# Designing a minibinder against precorrin-2 dehydrogenase

An aspartate on a surface loop marks this site on precorrin-2 dehydrogenase from Alphaproteobacteria. Nearby, the target's helices present a leucine, a histidine and several arginines.

Target sequence: MLPIVFDVRSGVVLLVGEGELVLHRLELLDAAGASVRVYSSAPCKELTALAGQRLVGDRPDDDDLKAAQLVFGAGLPHAEGEDLASRARLSGAMVNIEDVKPLCDFHVPSMVRRGDLTMTISTGGKSPGLARRLRRHLELLFGPEWAGHLDQIGEMRHAWRAEGLPLDEVSRKTDSFIDQQGWLS

The starting design is a helical minibinder of 70 residues: GIEEIAELYESAIAMDFQYTEELIAEGRKQGYTEKEIAAAAFMFQLVNFHGLDPDDDPKLLSLARREGLA

Backbone model:
């Protein structure tokens, strides 16, 4: 499988399904800055509150699917997941029906976020348990302070570039600062 | 009940299942009720596909039981 960082900010993502699984998926998509349209026939209070006017109906029609980059399904009966996946693929969208391997054109890996810093773990499906343990290990090694670390070094790099420093000097200064702070020791 | 839901969930984790289909098959093999299986599957989905952790969220099991009653 090819790991990619997909930029969802300029397109439309559909999220279709029921229950807490849809709510948690919406939280992930919002964190990525997606423009999400939500379809749920019996939305809970928390989903209704989070989605707001983005809660647009019970199920997408073919015109909705043609407009989408990505389609996520969660908490769907298997037959509905199959129908959604088939229609999404025919419309040119990439689809992920949660928990149904043949109905996933892409996967959401285990993830650690520290501000703009993102680390992901995929075992190719060989061991979900190892992936969970590795995620927890990375969370312990890279605490919440790493969001600030990244912001700091990013600002310093911007300032060095604005001074006109050549890239090899910026690289050396970056390495030296990281070593001086002990971030990786 | 809640003990059976936790027991089936823990078995699925110990067996390193990848999908709830495997949990459902194991639950039927071991004689759990369909409601217990649905609740354990829901808990497994939250942990396996959404990165939740029962150690961080002590209400996760009761949420799964409530969802399995639906």
């Amino acid at each position: 499988m090819l790991p990619i960082v997909f930029d969802v900010r300029s397109g439309v993502v559909l999220l279709v399904g029921e229950g807490e699984l849809v709510l948690h998926r919406l939280e992930l998509l919002d964190a990525a800055g997606a423009s999400v349209r939500v379809y749920s026939s019996a939305p809970c209070k928390e989903l209704t509150a989070l989605a707001g006017q983005r809660l647009v109906g019970d199920r997408p029609d073919d015109d909705d699917l043609k407009a989408a980059q990505l389609v996520f399904g969660a908490g769907l009966p298997h037959a509905e997941g199959e129908d959604l996946a088939s229609r999404a693929r025919l419309s040119g969208a990439m689809v992920n029906i949660e928990d149904v391997k043949p109905l996933c054109d892409f996967h959401v890996p285990s993830m650690v976020r520290r501000g703009d810093l993102t680390m992901t773990i995929s075992t190719g499906g060989k061991s979900p348990g190892l992936a969970r343990r590795l995620r927890r290990h990375l969370e312990l090694l890279f605490g919440p302070e790493w969001a600030g670390h990244l912001d700091q070094i990013g600002e310093m790099r911007h300032a060095w570039r604005a001074e006109g420093l050549p890239l090899d000097e910026v690289s050396r200064k970056t390495d030296s600062f990281i070593d001086q702070q002990g971030w990786l020791s | 009940g809640i003990e059976e839901i936790a027991e089936l969930y823990e078995s699925a984790i110990a067996m390193d299942f990848q999908y709830t289909e495997e949990l459902i098959a194991e639950g039927r093999k071991q004689g759990y009720t369909e409601k217990e299986i649905a609740a354990a599957a829901f808990m497994f989905q939250l942990v396996n596909f959404h990165g939740l952790d029962p150690d961080d969220d002590p209400k996760l099991l009761s949420l799964a039981r409530r969802e399995g009653l639906a």

All structures and outcomes here are computed predictions, with nothing measured in a lab. Each round makes changes to the incumbent, the best binder so far.

## Round 1

The binder's His50 rests against target Leu21, His24 and Arg25 and hydrogen-bonds to Glu98, while its Phe49 covers target Glu98 and Asp99 and bonds through its backbone to Arg25. Binder Leu63 meets target Glu20, and binder Ile13 grazes target Arg132. What does I13T+F49V+H50Y+L63V do?

It ranks far worse, with no reliable pose. Shrinking Phe49 or disturbing His50 may be responsible, but the changes cannot be separated.

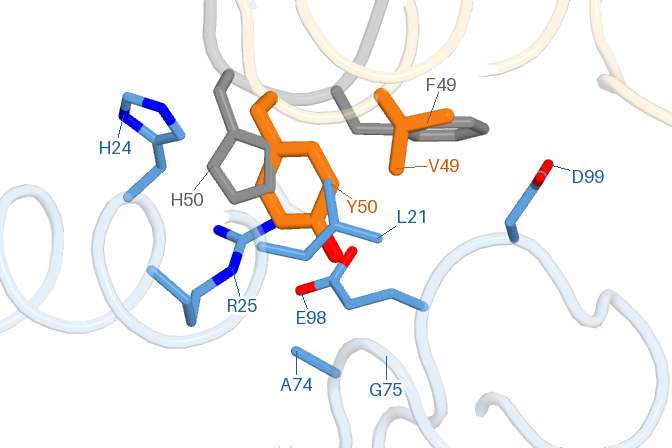
H50Y and F49V, with old side chains gray and new ones orange, near target Leu21, His24, Arg25, Glu98 and Asp99 in blue. The close-ups each come from a single predicted structure, whose polar contacts are dashed; a bond that most other predictions lack is treated as absent in the text.

## Round 2

Gly51, in a binder loop, hydrogen-bonds through its backbone to target Arg135. How does G51I fare?

Predicted binding is reduced. Isoleucine touches target His24, but the backbone bond disappears, as does the one from binder Phe49 to target Arg25. Despite gains elsewhere, a branched residue may strain a turn that suits flexible glycine.

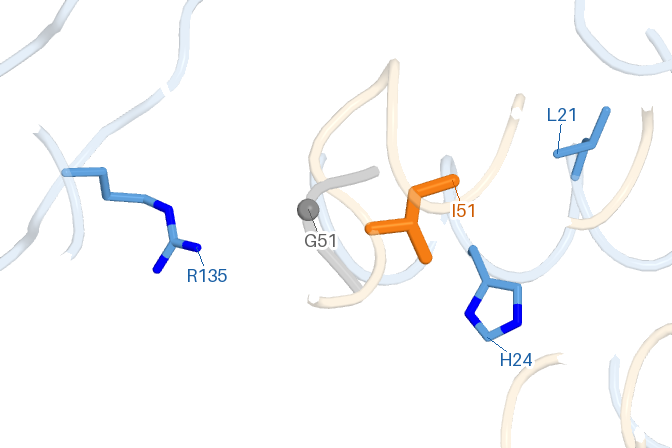
G51I near target Leu21, His24 and Arg135.

## Round 3

On binder helix 2, Thr20 hydrogen-bonds to target Asp99 through both backbone and side chain. What follows from T20R?

Predicted binding is essentially unchanged, so threonine stays. Arginine keeps the backbone bond and forms a salt bridge with Asp99, apparently an even trade for the hydroxyl's bond.

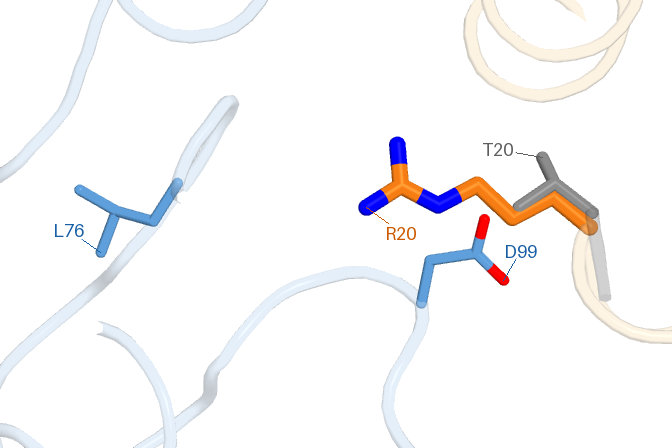
T20R near target Leu76 and Asp99.

## Round 4

The binder's loop residue Tyr19 lies against target Asp99 and Lys101. How does Y19Q compare?

It ranks far worse and cannot be placed confidently on the target. Glutamine may fit this loop poorly, but there are no contacts to show why.

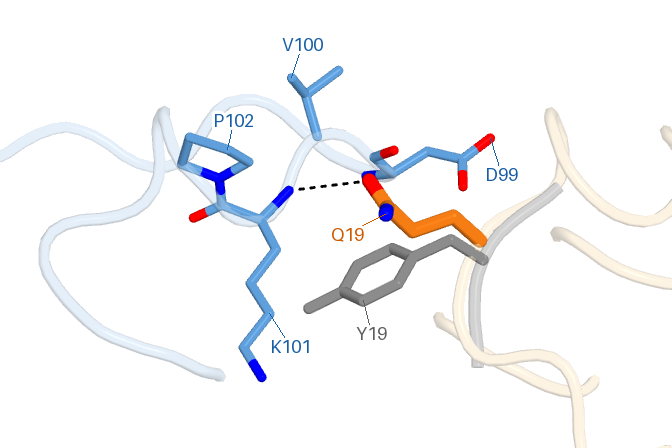
Y19Q near target Asp99, Val100, Lys101 and Pro102.

## Round 5

Binder Thr20 bonds to target Asp99, and Phe42, on binder helix 3, leans on target Glu20 and Leu21. What is expected of T20S+F42L?

The pair is expected to enhance affinity greatly and gives a new incumbent. Ser20 preserves the hydrogen bonds to Asp99, and Leu42 keeps a nonpolar contact with Leu21. Smaller side chains may let the surfaces settle together, though neither change can be credited alone.

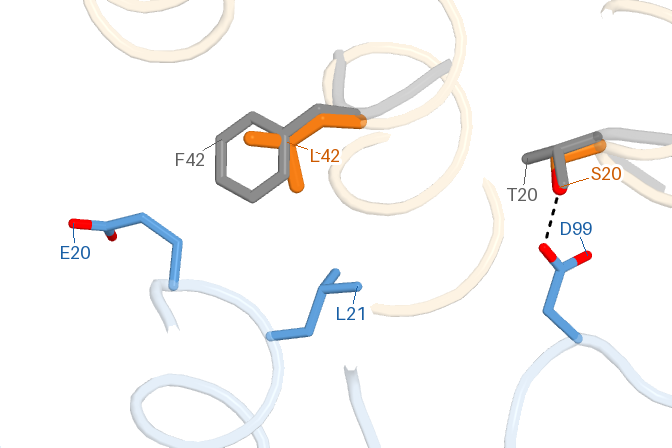
T20S and F42L near target Glu20, Leu21 and Asp99.

## Round 6

Binder Tyr19 still rests on target Asp99 and Lys101. What happens with Y19N?

The variant ranks better and becomes the incumbent. Asn19 only brushes Asp99, but binder Leu42, Asn48 and Pro54 gain contacts with target Glu20, Pro128 and Arg132, respectively, while binder Gln18 leaves Pro128. The ring is thus dispensable here. Asparagine's shorter reach, or the altered background, may explain the contrast with glutamine.

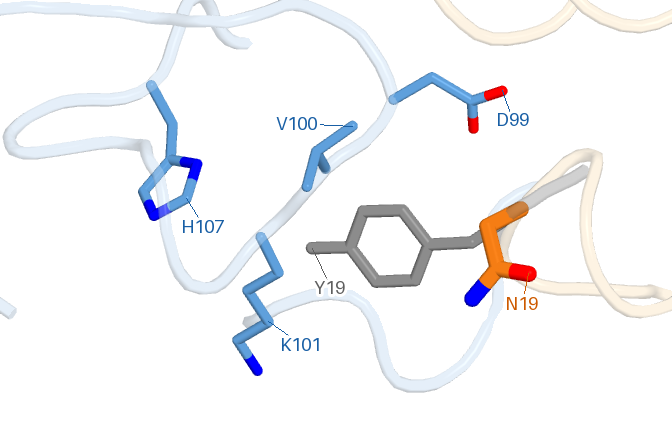
Y19N near target Asp99, Val100, Lys101 and His107.

## Round 7

The binder's loop residue Gln18 hydrogen-bonds to the backbone of target Gly125, while its Glu26, on helix 2, has no lasting target contact. Where does Q18T+E26Y rank?

It ranks far worse. Thr18 touches target Pro128 in place of Gly125, and Tyr26 finds no partner. Packing is also lost between binder Phe49 and target Glu98, and between binder Arg66 and target Glu46. These losses may matter, but either change could cause them.

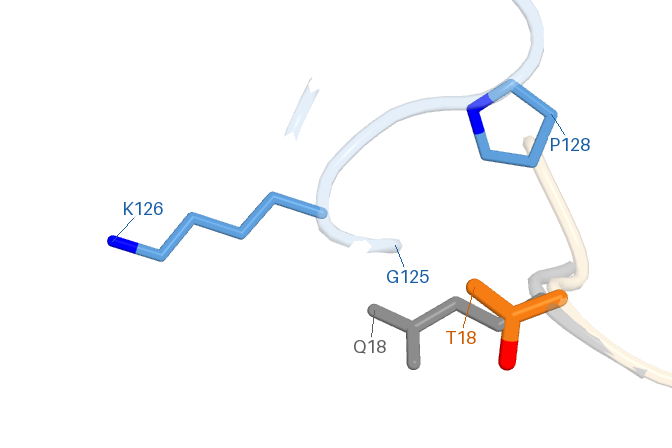
Q18T near target Gly125, Lys126 and Pro128.

## Round 8

Binder Asp16 hydrogen-bonds to target Ser127 and the Gly129 backbone, and binder Gln45 touches target Leu21 and bonds to Asp99. The binder's Asp55 grazes target Arg136, and its Leu63 meets target Glu20. What comes of D16P+Q45R+D55G+L63I?

The set is predicted to impair binding severely, and no dependable pose emerges. Proline cannot reproduce aspartate's hydrogen bonds, and arginine may crowd Leu21, although neither explanation is tested alone.

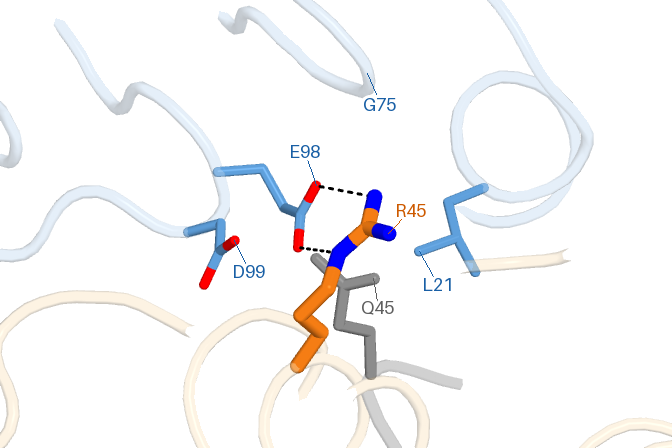
Q45R near target Leu21, Gly75, Glu98 and Asp99.

## Round 9

Val47, on binder helix 3, touches target Arg132, and Arg66, on binder helix 4, forms salt bridges with target Glu20 and Glu46. What is the effect of V47L+R66K?

It is expected to reduce affinity. Leu47 still meets Arg132, but Lys66 holds no steady contact, and the contacts gained in round 6 vanish. Lysine may be unable to span the glutamates as arginine's broad tip does, though V47L could also contribute.

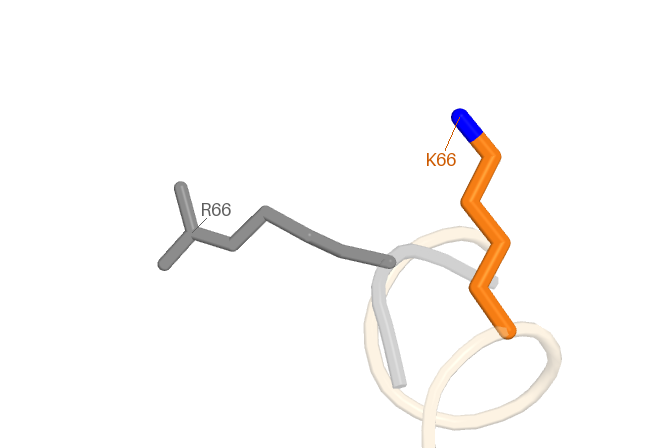
R66K, with the old binder laid onto the new pose and no target residue close enough to draw.

## Round 10

Binder Asp16 bonds to target Ser127 and Gly129. The binder's Leu42, Leu63 and Arg66 gather around target Glu20, with Leu42 also reaching target Leu21 and Arg66 reaching target Glu46. How does D16T+L42F+L63Y+R66T perform?

Predicted binding is sharply reduced, leaving the pose uncertain. Removing charged partners while adding bulky rings could plausibly do this, but the return to Phe42 cannot be singled out.

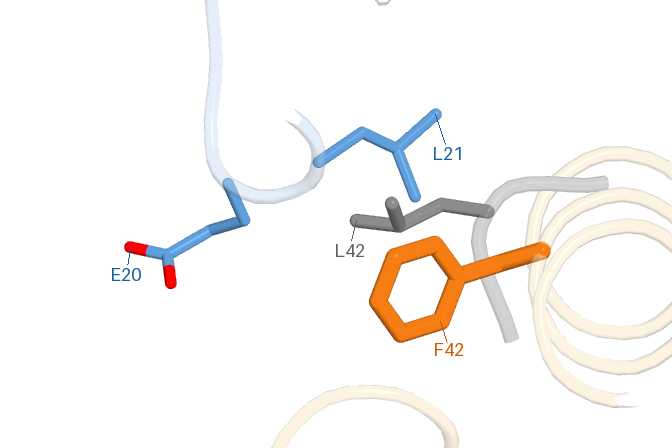
L42F near target Glu20 and Leu21.

## Round 11

Lys59, on binder helix 4, makes no stable contact with the target. What does K59R bring?

It ranks far worse, even though Arg59 hydrogen-bonds to target His24 and forms a salt bridge with target Glu27. Binder Val47 and Pro54 lose target Arg132, and binder Leu63 loses target Glu20. The new bonds may come at the expense of existing packing.

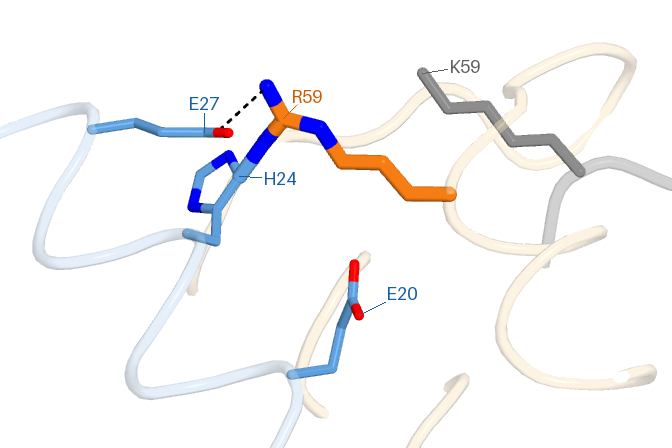
K59R near target Glu20, His24 and Glu27, with the old binder laid onto the new pose.

## Round 12

Binder Gln18 bonds to target Gly125, while the binder's Ile24 (helix 2), Asp57 and Lys59 (both helix 4) have no steady target partners. How does Q18T+I24K+D57F+K59R turn out?

It is predicted to improve binding, and all four changes pass into the incumbent. Thr18 rests on target Pro128, Arg59 only skims target His24, and Lys24 and Phe57 stay off the target.

Both Q18T and K59R appear earlier in far worse variants, so context seems to matter. Lys24 or Phe57 might adjust the binder's helices, but the contacts do not explain the gain.

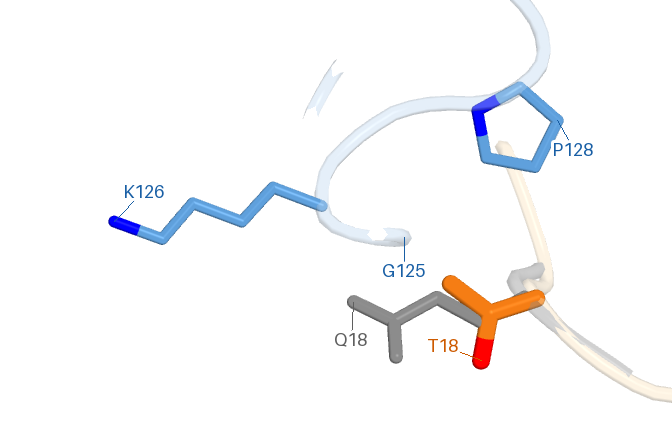
Q18T near target Gly125, Lys126 and Pro128.

## Round 13

Binder His50 lies against target His24 and Arg25 and bonds to Glu98, and binder Asp53 forms a salt bridge with target Arg136. The binder's Asn19 brushes target Asp99, and its Leu63 touches target Glu20 and His24. What does N19K+H50Q+D53W+L63H yield?

Predicted binding is greatly reduced, with no trustworthy pose. Tryptophan cannot keep the salt bridge, and glutamine lacks histidine's ring. Either loss may contribute, as may the other changes.

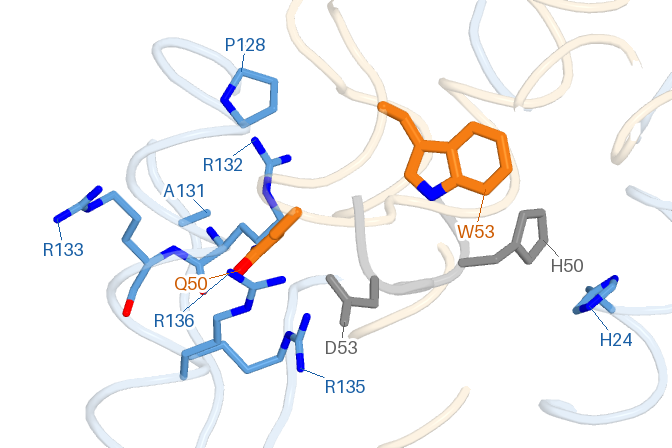
H50Q and D53W, laid onto the earlier design's pose, near target His24, Arg132, Arg135 and Arg136.

## Round 14

Phe49, on binder helix 3, covers target Glu98 and Asp99 and makes a backbone hydrogen bond to target Arg25. What happens with F49K beside these acidic residues?

The change is expected to reduce affinity markedly. Lysine touches both acids without forming a salt bridge. The Arg25 bond is lost, along with binder Gln45's bond to Asp99, suggesting that the ring's shape matters more here than opposite charge.

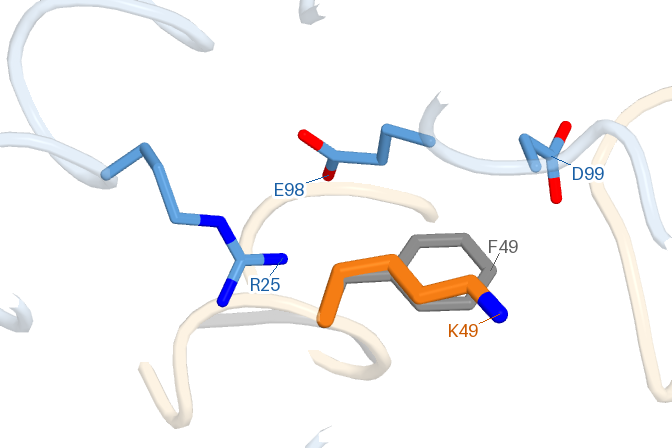
F49K near target Arg25, Glu98 and Asp99.

## Round 15

The binder's loop residue Thr18 sits against target Pro128. How does T18V rank?

It ranks about the same, and the incumbent keeps threonine. The similarly shaped valine also meets Pro128, which suggests that the hydroxyl adds little.

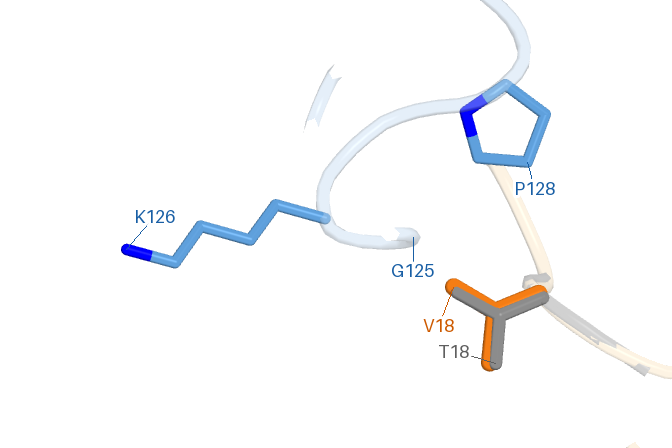
T18V near target Gly125, Lys126 and Pro128.

## What this target wants from a binder

The best design comes from round 12, carries Q18T+Y19N+T20S+I24K+F42L+D57F+K59R, and ranks far better than the start, with a confidently predicted interface.

Final sequence: GIEEIAELYESAIAMDFTNSEELKAEGRKQGYTEKEIAAAALMFQLVNFHGLDPDDFPRLLSLARREGLA

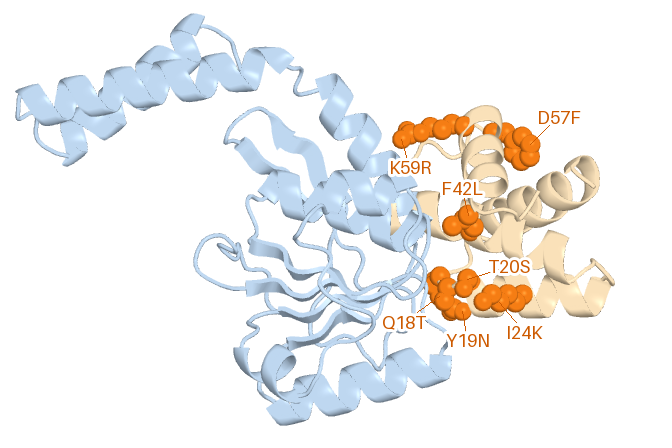
The final complex, with the target pale blue, the binder pale orange and side chains that differ from the start as orange spheres.

The predictions favor a binder whose helix 3 carries the interface. Its Leu42 and Leu46 cover target Leu21, its Phe49 and His50 set rings against target Glu98, and its Val47 and Asn48 engage target Arg132. Target Asp99 takes hydrogen bonds from binder Ser20 and Gln45. Compact side chains suit the neighboring binder loop, with asparagine at 19 and, in the final background, threonine or valine at 18.

Around the edge, the favored designs retain charged side chains: binder Asp16 for target Ser127 and Gly129, binder Asp53 for target Arg136, and binder Arg66 for target Glu20 and Glu46. Support for these is indirect, since each is changed only alongside other positions.

In the backgrounds tried, the predictions disfavor lysine at binder position 49, isoleucine in place of Gly51, glutamine at 19, and K59R on its own. They generally favor preserving the central packing and backbone hydrogen bonds over adding charged contacts that displace them.